# An antibody Fv against a phage protein from Eubacteriales

An aspartate on a short loop lies in the middle of the site, with helices to either side. It belongs to the target, a phage protein from Eubacteriales, whose sequence here may represent just one domain. The binder is an antibody Fv. Every structure and outcome below is a computational prediction about the interface, and none comes from a laboratory measurement.

Target sequence: MIETVILEYLNQNLDVPVYMERPEKDIGEFVVLEKLGAGRTDHITKATFALQSFGNTLFRAAEINEEVKAAMDDLILLTEISRSQLNSDYNYTDTEKKRYRYQAVYDVTHY

Starting Fv: VH: QVQLQQSGPELEKPGASVKISCKASGYIFTRFDINWVKQSHGKSLEWIGLIKPEDGSTSYNQKFRGKATLTVDKSSSTAYMDLLSLTSEDSAVYFCARQNKLDNSFTYWGSGTPVTVSS VL: DIELTQSPAIMSASPGEKVTMTCSASSSVDSIHWYQQKSGTSPKRWIYDTSQLASGVPGRFSGSGSGNSYSLTISSVEAEDDATYYCQQFSQSPATFGSGTKVEIK

The predicted pose of the binder on its target:
Amino acid sequence: MIETVILEYLNQNLDVPVYMERPEKDIGEFVVLEKLGAGRTDHITKATFALQSFGNTLFRAAEINEEVKAAMDDLILLTEISRSQLNSDYNYTDTEKKRYRYQAVYDVTHY
Amino acid sequence: QVQLQQSGPELEKPGASVKISCKASGYIFTRFDINWVKQSHGKSLEWIGLIKPEDGSTSYNQKFRGKATLTVDKSSSTAYMDLLSLTSEDSAVYFCARQNKLDNSFTYWGSGTPVTVSS
Amino acid sequence: DIELTQSPAIMSASPGEKVTMTCSASSSVDSIHWYQQKSGTSPKRWIYDTSQLASGVPGRFSGSGSGNSYSLTISSVEAEDDATYYCQQFSQSPATFGSGTKVEIK
Repeated sequence: MIETVILEYLNQNLDVPVYMERPEKDIGEFVVLEKLGAGRTDHITKATFALQSFGNTLFRAAEINEEVKAAMDDLILLTEISRSQLNSDYNYTDTEKKRYRYQAVYDVTHY
Repeated sequence: QVQLQQSGPELEKPGASVKISCKASGYIFTRFDINWVKQSHGKSLEWIGLIKPEDGSTSYNQKFRGKATLTVDKSSSTAYMDLLSLTSEDSAVYFCARQNKLDNSFTYWGSGTPVTVSS
Repeated sequence: DIELTQSPAIMSASPGEKVTMTCSASSSVDSIHWYQQKSGTSPKRWIYDTSQLASGVPGRFSGSGSGNSYSLTISSVEAEDDATYYCQQFSQSPATFGSGTKVEIK
């Protein structure tokens, strides 16, 4: 699964842990990787990922988001990836749970 | 998996020089700064300095200016530290470490290189 | 340079006991990091940014503090916690470390 490849890459190239779902203890600083959807033509898949950066302050969430974008921009260094493109990013603070969060949305093309 | 593999133990005489290597694997070498730390006799840790592999720029603890020189080879993903004019006070274990970009903690540490200076 | 003073230098504990060690900075810092080092091995990042547990660190560990006063607590020690714990600041250059707290488990 391509999301497992991306997860391992991010954990090796970021300085906060990366998960595929919110951890049970929803405290501290981390990133959540979520596959939003995918489509395939022949052997080429286009997938969309959300990268949610959680910080103890809004500024920390924004800083983590910048590092996530830098790492995702370099995703093409993996042989499985042919394209990694920022779609959008924005402040996505969880006001219900009072968690500062930024979201970056990436369009990824892979084999 | 991120690894920092250091060169093996060194035994040297006073006045000699030594070059210690730190080979990085499992991540993009140019993305993170490499720090060097001295540990004398299993005691306190002393920060020597850092090097930015992207452009080779360095920052040194003033205490170690003229003693240590930090370099990188991007093509081999290897950081180096040269220790000059060795004395018995340079006998220590030397570590390389990868710096967290956000909070400056040292996330990954090398295996350590013992250096023994004796007459 | 910011001096970090750790206390106590050495402590003994039996399994199940609560252990607290301190790190005092000579002037205010933004945060403190903690490293665990077992005899003959490299330090490992244990707690970073004052209170964040590094990957794989058991939940019995916690960090707290602000300004120039910080602590690491083990709520219920286990035999594997036998190690030396070093605090570090890198809020200002040069980075500096405390002299360590050695925890011996009986």

Antibody residues carry the prefix H: or L: for the heavy or light chain, and target residues carry none. Numbering is sequential along each chain rather than following an antibody scheme.

At the start, the loop aspartate, Asp15, meets H:Arg98, H:Asn100 and H:Lys101 of CDR-H3, while H:Leu102 rests against the helix bearing Arg60, Glu63 and Glu67. From CDR-H1, H:Ile28 lies on Tyr9 and Leu77, and H:Arg31 pairs with Asp74. Each mutant is built on the current lead, the best design up to that point, and compared with it.

## The Asp15 loop and neighbouring Gln12

H:Gly26Ser/H:Asn100Ser improves predicted binding and becomes the current lead. Position 26, in CDR-H1, only grazes Gln12 with either residue. At position 100, asparagine hydrogen-bonds to the backbone of Asp15, whereas the shorter serine bonds to its side chain. Nearby, H:Leu102 exchanges packing on Arg60 for a backbone hydrogen bond, H:Asp103 forms a salt bridge with Arg60, and L:Arg45 reaches the Asp15 backbone. A smaller residue may let CDR-H3 settle more closely, although the two changes are not tested separately.

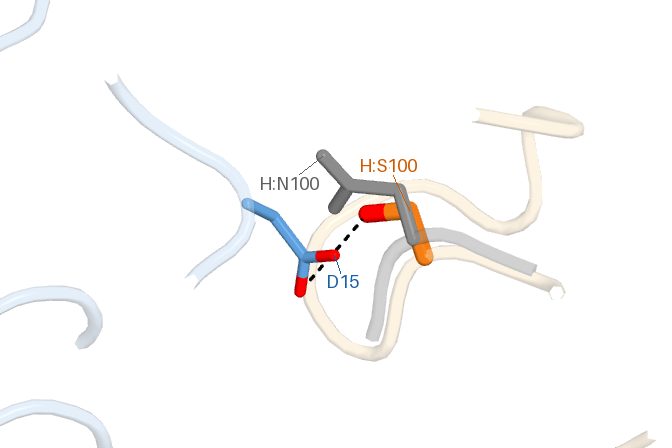
H:Asn100Ser beside Asp15, with the old side chain in gray, the new one in orange and the target in blue. These views use one predicted model apiece and draw its polar contacts as dashes; only those that persist from model to model count as bonds in the text.

With H:Arg98Leu, predicted binding is greatly reduced. The arginine forms a salt bridge with Asp15 and donates hydrogen bonds to the adjoining backbone, including that of Gln12. Leucine can do neither, and the mutant has no reliable modelled pose. This suggests that the arginine anchors the antibody on the loop.

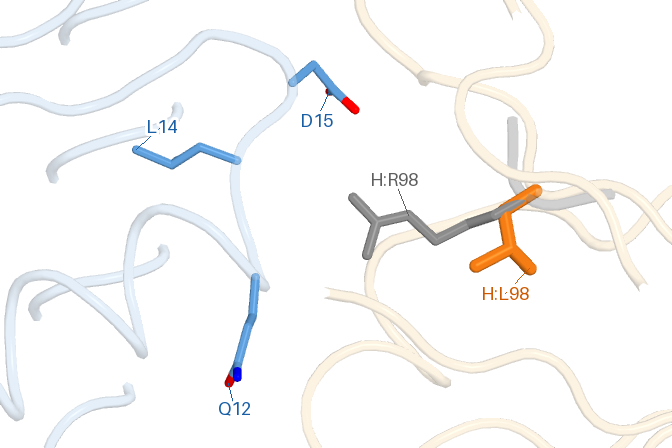
H:Arg98Leu overlaid on the current lead's pose, with Gln12, Leu14 and Asp15.

H:Tyr27Phe/H:Thr107His ranks better, and both changes are carried forward. Tyrosine 27 of the heavy chain lies against Gln12, while phenylalanine only brushes Gln12 and Asn13. In CDR-H3, the threonine scarcely reaches Asp15, but the longer histidine packs against it and makes a hydrogen bond, as H:Ser100 loses its own. H:Ile28 also packs on Asn13, L:Asp49 pairs with Arg60, and L:Gln52 meets Glu29. The histidine offers the more direct explanation, but the gain belongs to the pair.

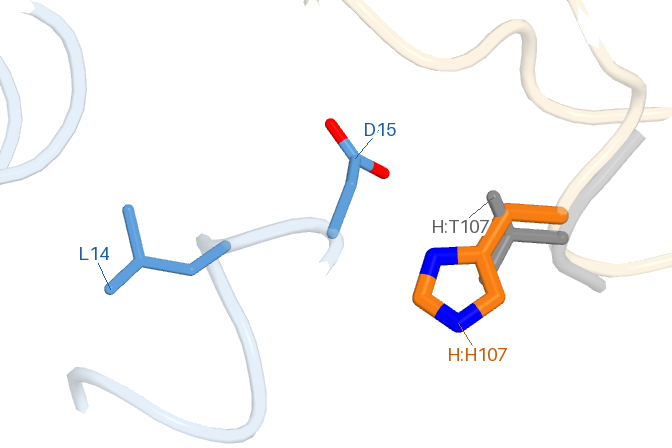
H:Thr107His with Leu14 and Asp15.

H:Ser26Asp leaves predicted binding essentially unchanged, so serine stays. Both side chains just skim Gln12, and a position this peripheral apparently tolerates a negative charge.

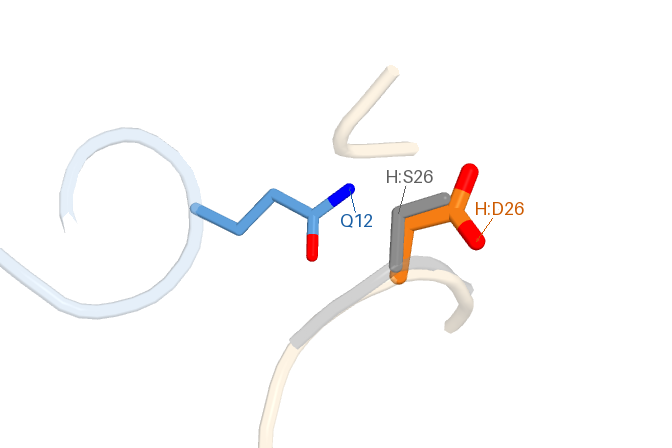
H:Ser26Asp next to Gln12.

H:Ser100Asn/H:His107Thr, which restores two starting residues, ranks far worse. Asparagine regains its bond to the Asp15 backbone, but threonine gives up the histidine's hydrogen bond and packing. H:Arg98 loses a bond to the Leu14 backbone, and H:Leu102 loses its hold on Arg60 and Glu67. Because the CDR-H1 changes are still present, the drop shows that at least one of these CDR-H3 residues matters.

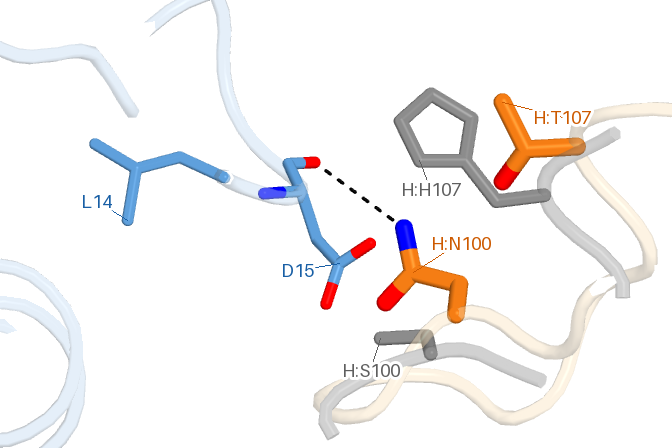
H:Ser100Asn/H:His107Thr with Leu14 and Asp15.

## The acidic helix face and the flanking loops

Predicted binding falls sharply with H:Arg31Ile. In the current lead, this CDR-H1 arginine lies across Ala70 and Ala71 and forms salt bridges with Glu67 and Asp74. Isoleucine is short and uncharged, making only glancing contact with Asn13 and Asp74, and H:Lys101 also stops packing on Glu67. The arginine probably suits this helix because its aliphatic stem covers the alanines while its charged tip serves the carboxylates.

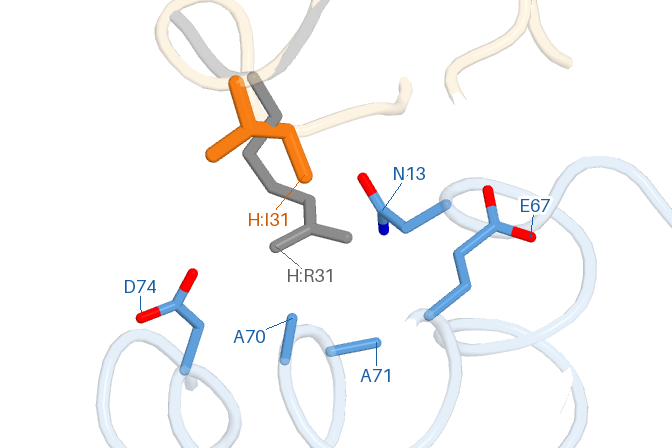
H:Arg31Ile among Asn13, Glu67, Ala70, Ala71 and Asp74.

H:His107Lys/L:Gln52Ser ranks far below the current lead. Lysine might seem a natural partner for Asp15, yet it bonds to the Leu14 backbone instead, and H:Arg98 loses its bond there. In CDR-L2, glutamine packs on Glu29 and hydrogen-bonds to Asn56, whereas serine makes no consistent contact. The H:Leu102 contact with Ile64 and the L:Arg45 bond to Asp15 disappear too. Either change could be responsible.

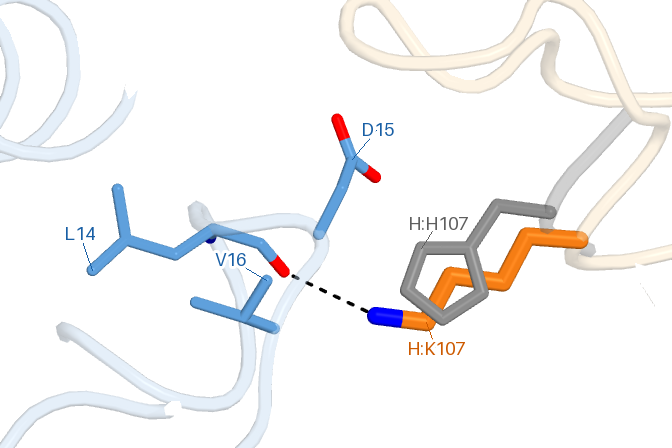
H:His107Lys with Leu14, Asp15 and Val16.

H:Ser100Asn/L:Gln52Tyr greatly reduces predicted binding. Tyrosine keeps a hydrogen bond to Asn56 and packs against it, but leaves Glu29. Asparagine, like serine, packs on Asp15, yet its surroundings shift: H:Arg98 loses its salt bridge and its Leu14 bond, H:Leu102 moves its backbone bond from Arg60 to Asp15, and H:Asp103 comes close to the like charge of Asp15. Asparagine may crowd this spot, though the tyrosine could share the blame.

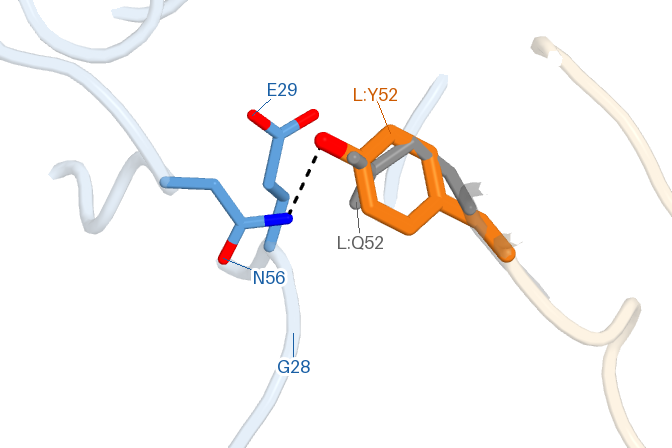
L:Gln52Tyr with Gly28, Glu29 and Asn56.

## Around Asn11, Gln12 and Asn13

A far worse ranking follows from H:Ser26Asn/H:Tyr108Glu. Asparagine packs more fully on Gln12 than serine does, while glutamate loses the tyrosine's faint contact with Asn11. H:Ser100 bonds to Asp15 in place of H:His107, H:Arg98 lets go of Leu14, and H:Arg31 lifts off Ala70. The small changes in direct contact hardly explain so large a drop, so the effect may be indirect, perhaps through the shape of CDR-H3.

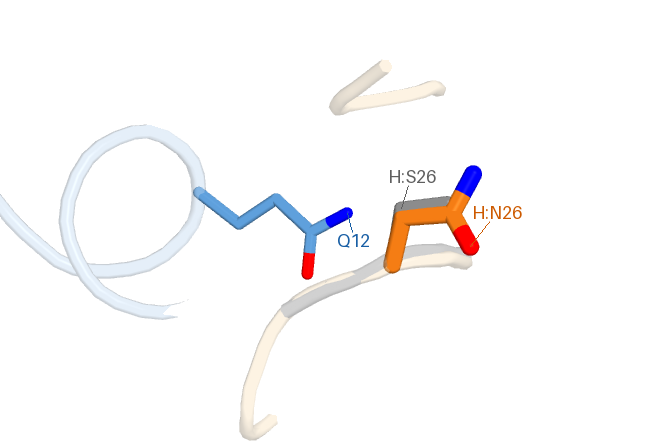
H:Ser26Asn beside Gln12.

For H:Arg31His/H:Ser100Leu, predicted binding is much reduced, and no dependable pose emerges. Histidine lacks the reach and steady charge with which arginine engages Glu67 and Asp74. Leucine puts a bulky, nonpolar group where serine fits against Asp15. Both are plausible liabilities, and this mutant cannot separate them.

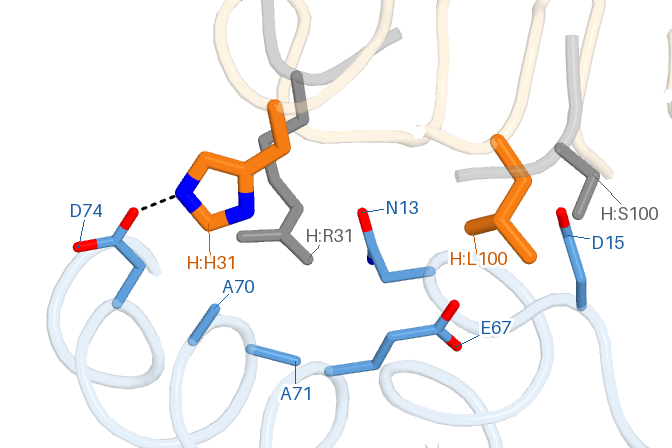
H:Arg31His/H:Ser100Leu with Asn13, Asp15, Glu67, Ala70, Ala71 and Asp74.

H:Ser26Gly/H:His107Ser ranks worse. Glycine grazes Gln12 much as serine does. At heavy position 107, serine keeps a hydrogen bond to Asp15 but lacks the ring's packing, and H:Arg31 loses contact with Ala70. The histidine may therefore contribute shape as well as a bond, although added flexibility from the glycine cannot be excluded.

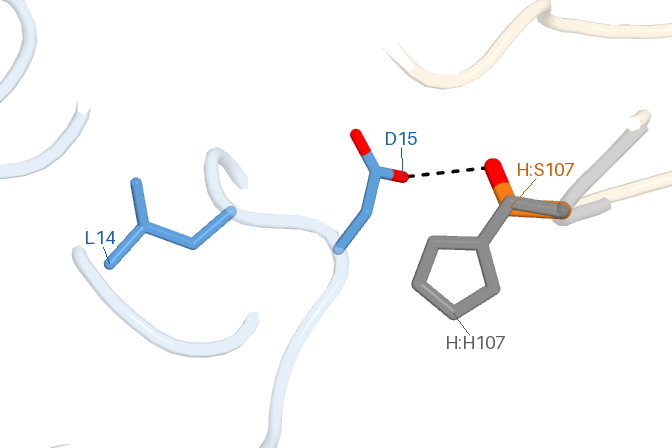
H:His107Ser with Leu14 and Asp15.

H:Ile28Thr ranks about level with the current lead, which keeps its isoleucine. Threonine preserves the backbone hydrogen bond to Asn13 and adds one from its side chain, but gives up packing on Tyr9, Asn13 and Leu77. Elsewhere, H:Leu102 gains Val16, while the contacts of H:Arg31 with Asp74, H:Arg98 with Leu14 and L:Gln52 with Glu29 lapse. The gains seem roughly to offset the losses.

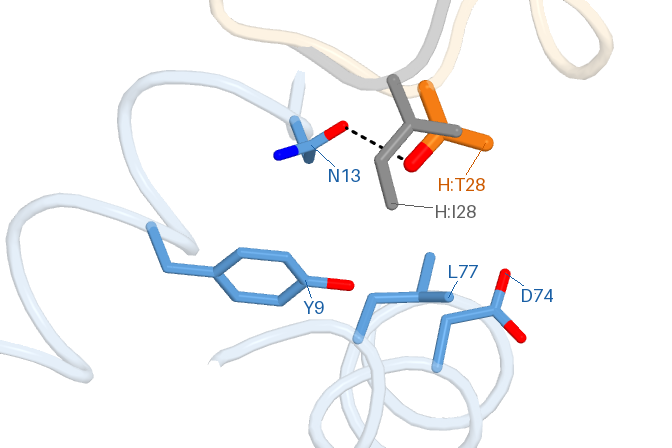
H:Ile28Thr with Tyr9, Asn13, Asp74 and Leu77.

H:Ser26Asn/H:Phe27Leu lowers predicted binding steeply. Asparagine again packs on Gln12, and leucine touches Tyr9, Gln12, Asn13 and Leu78 only lightly. H:Ser100 gains a bond to Asp15 and L:Ser55 meets Pro17, but L:Asp49 parts from Arg60 and L:Gln52 stops packing on Glu29. The aromatic ring may support the shape of CDR-H1. However, H:Asn26 appears in both this mutant and the one with H:Glu108, so it is also suspect.

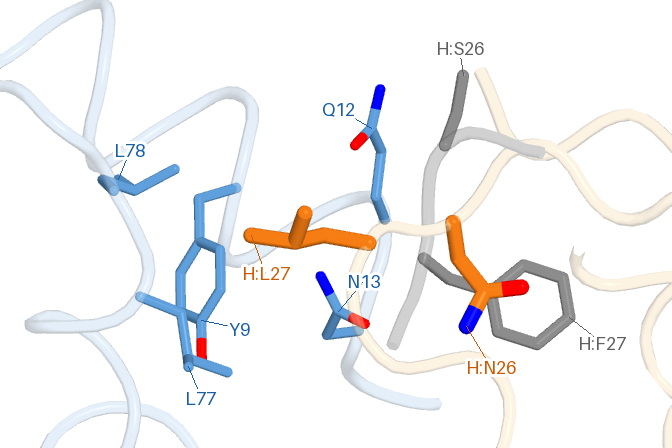
H:Ser26Asn/H:Phe27Leu with Tyr9, Gln12, Asn13, Leu77 and Leu78.

## The helix from Arg60 to Asp74

H:Arg31Ile/L:Asp49Ala reduces predicted binding. Neither new residue holds a lasting contact, so the salt bridges to Glu67, Asp74 and Arg60 made by these positions are gone, as is the packing of H:Lys101 on Glu67. Yet the penalty is milder than for H:Arg31Ile alone, which hints that the CDR-L2 aspartate contributes little despite its salt bridge.

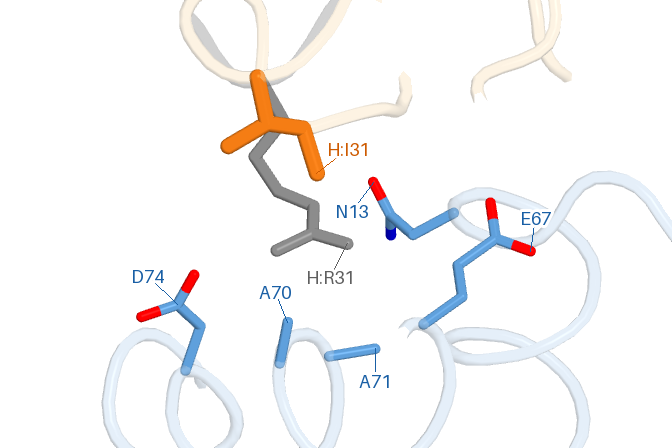
H:Arg31Ile with Asn13, Glu67, Ala70, Ala71 and Asp74.

Predicted binding improves with L:Asp49Tyr, which becomes the current lead. The tyrosine packs against Arg60 in place of the aspartate's salt bridge. An aromatic ring can lie along an arginine and interact favorably with its charge, at less cost in lost water than a carboxylate pays. H:Asp103 still supplies Arg60 with an acidic partner, which may make the exchange affordable.

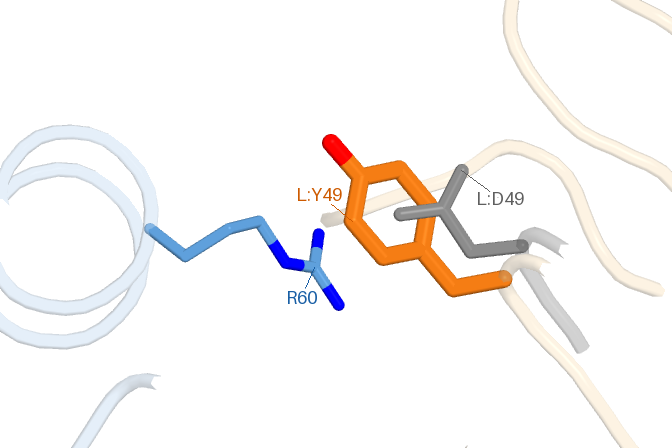
L:Asp49Tyr against Arg60.

## The whole interface

The best design overall carries H:Gly26Ser/H:Tyr27Phe/H:Asn100Ser/H:Thr107His/L:Asp49Tyr. It ranks far better than the starting Fv, and its interface is predicted with confidence.

Final Fv: VH: QVQLQQSGPELEKPGASVKISCKASSFIFTRFDINWVKQSHGKSLEWIGLIKPEDGSTSYNQKFRGKATLTVDKSSSTAYMDLLSLTSEDSAVYFCARQSKLDNSFHYWGSGTPVTVSS VL: DIELTQSPAIMSASPGEKVTMTCSASSSVDSIHWYQQKSGTSPKRWIYYTSQLASGVPGRFSGSGSGNSYSLTISSVEAEDDATYYCQQFSQSPATFGSGTKVEIK

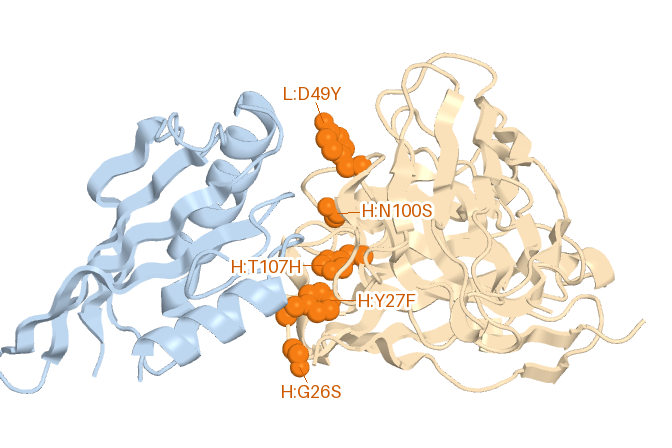
The final complex, with the target in pale blue, the Fv in pale orange and side chains that differ from the start as orange spheres.

The predictions favor a binder that surrounds Asp15 with suitable polar groups. H:Arg98 provides positive charge and bonds to the adjacent backbone. Small H:Ser100 and the hydrogen-bonding ring of H:His107 are the preferred combination beside it, though neither is tested alone. The helix bearing Glu67 and Asp74 calls for a long, positive side chain at H:31, while Arg60 does best with an aromatic partner at L:49 alongside acidic H:Asp103.

The edges allow more freedom, with isoleucine or threonine at H:28 and serine or aspartate at H:26. The clearest thing to avoid is replacing H:Arg31 or H:Arg98 with a short hydrophobic residue. Paired changes also counsel against larger residues at H:100, asparagine at H:26, and giving up H:His107, L:Gln52 or the aromatic rings at H:27 and H:108.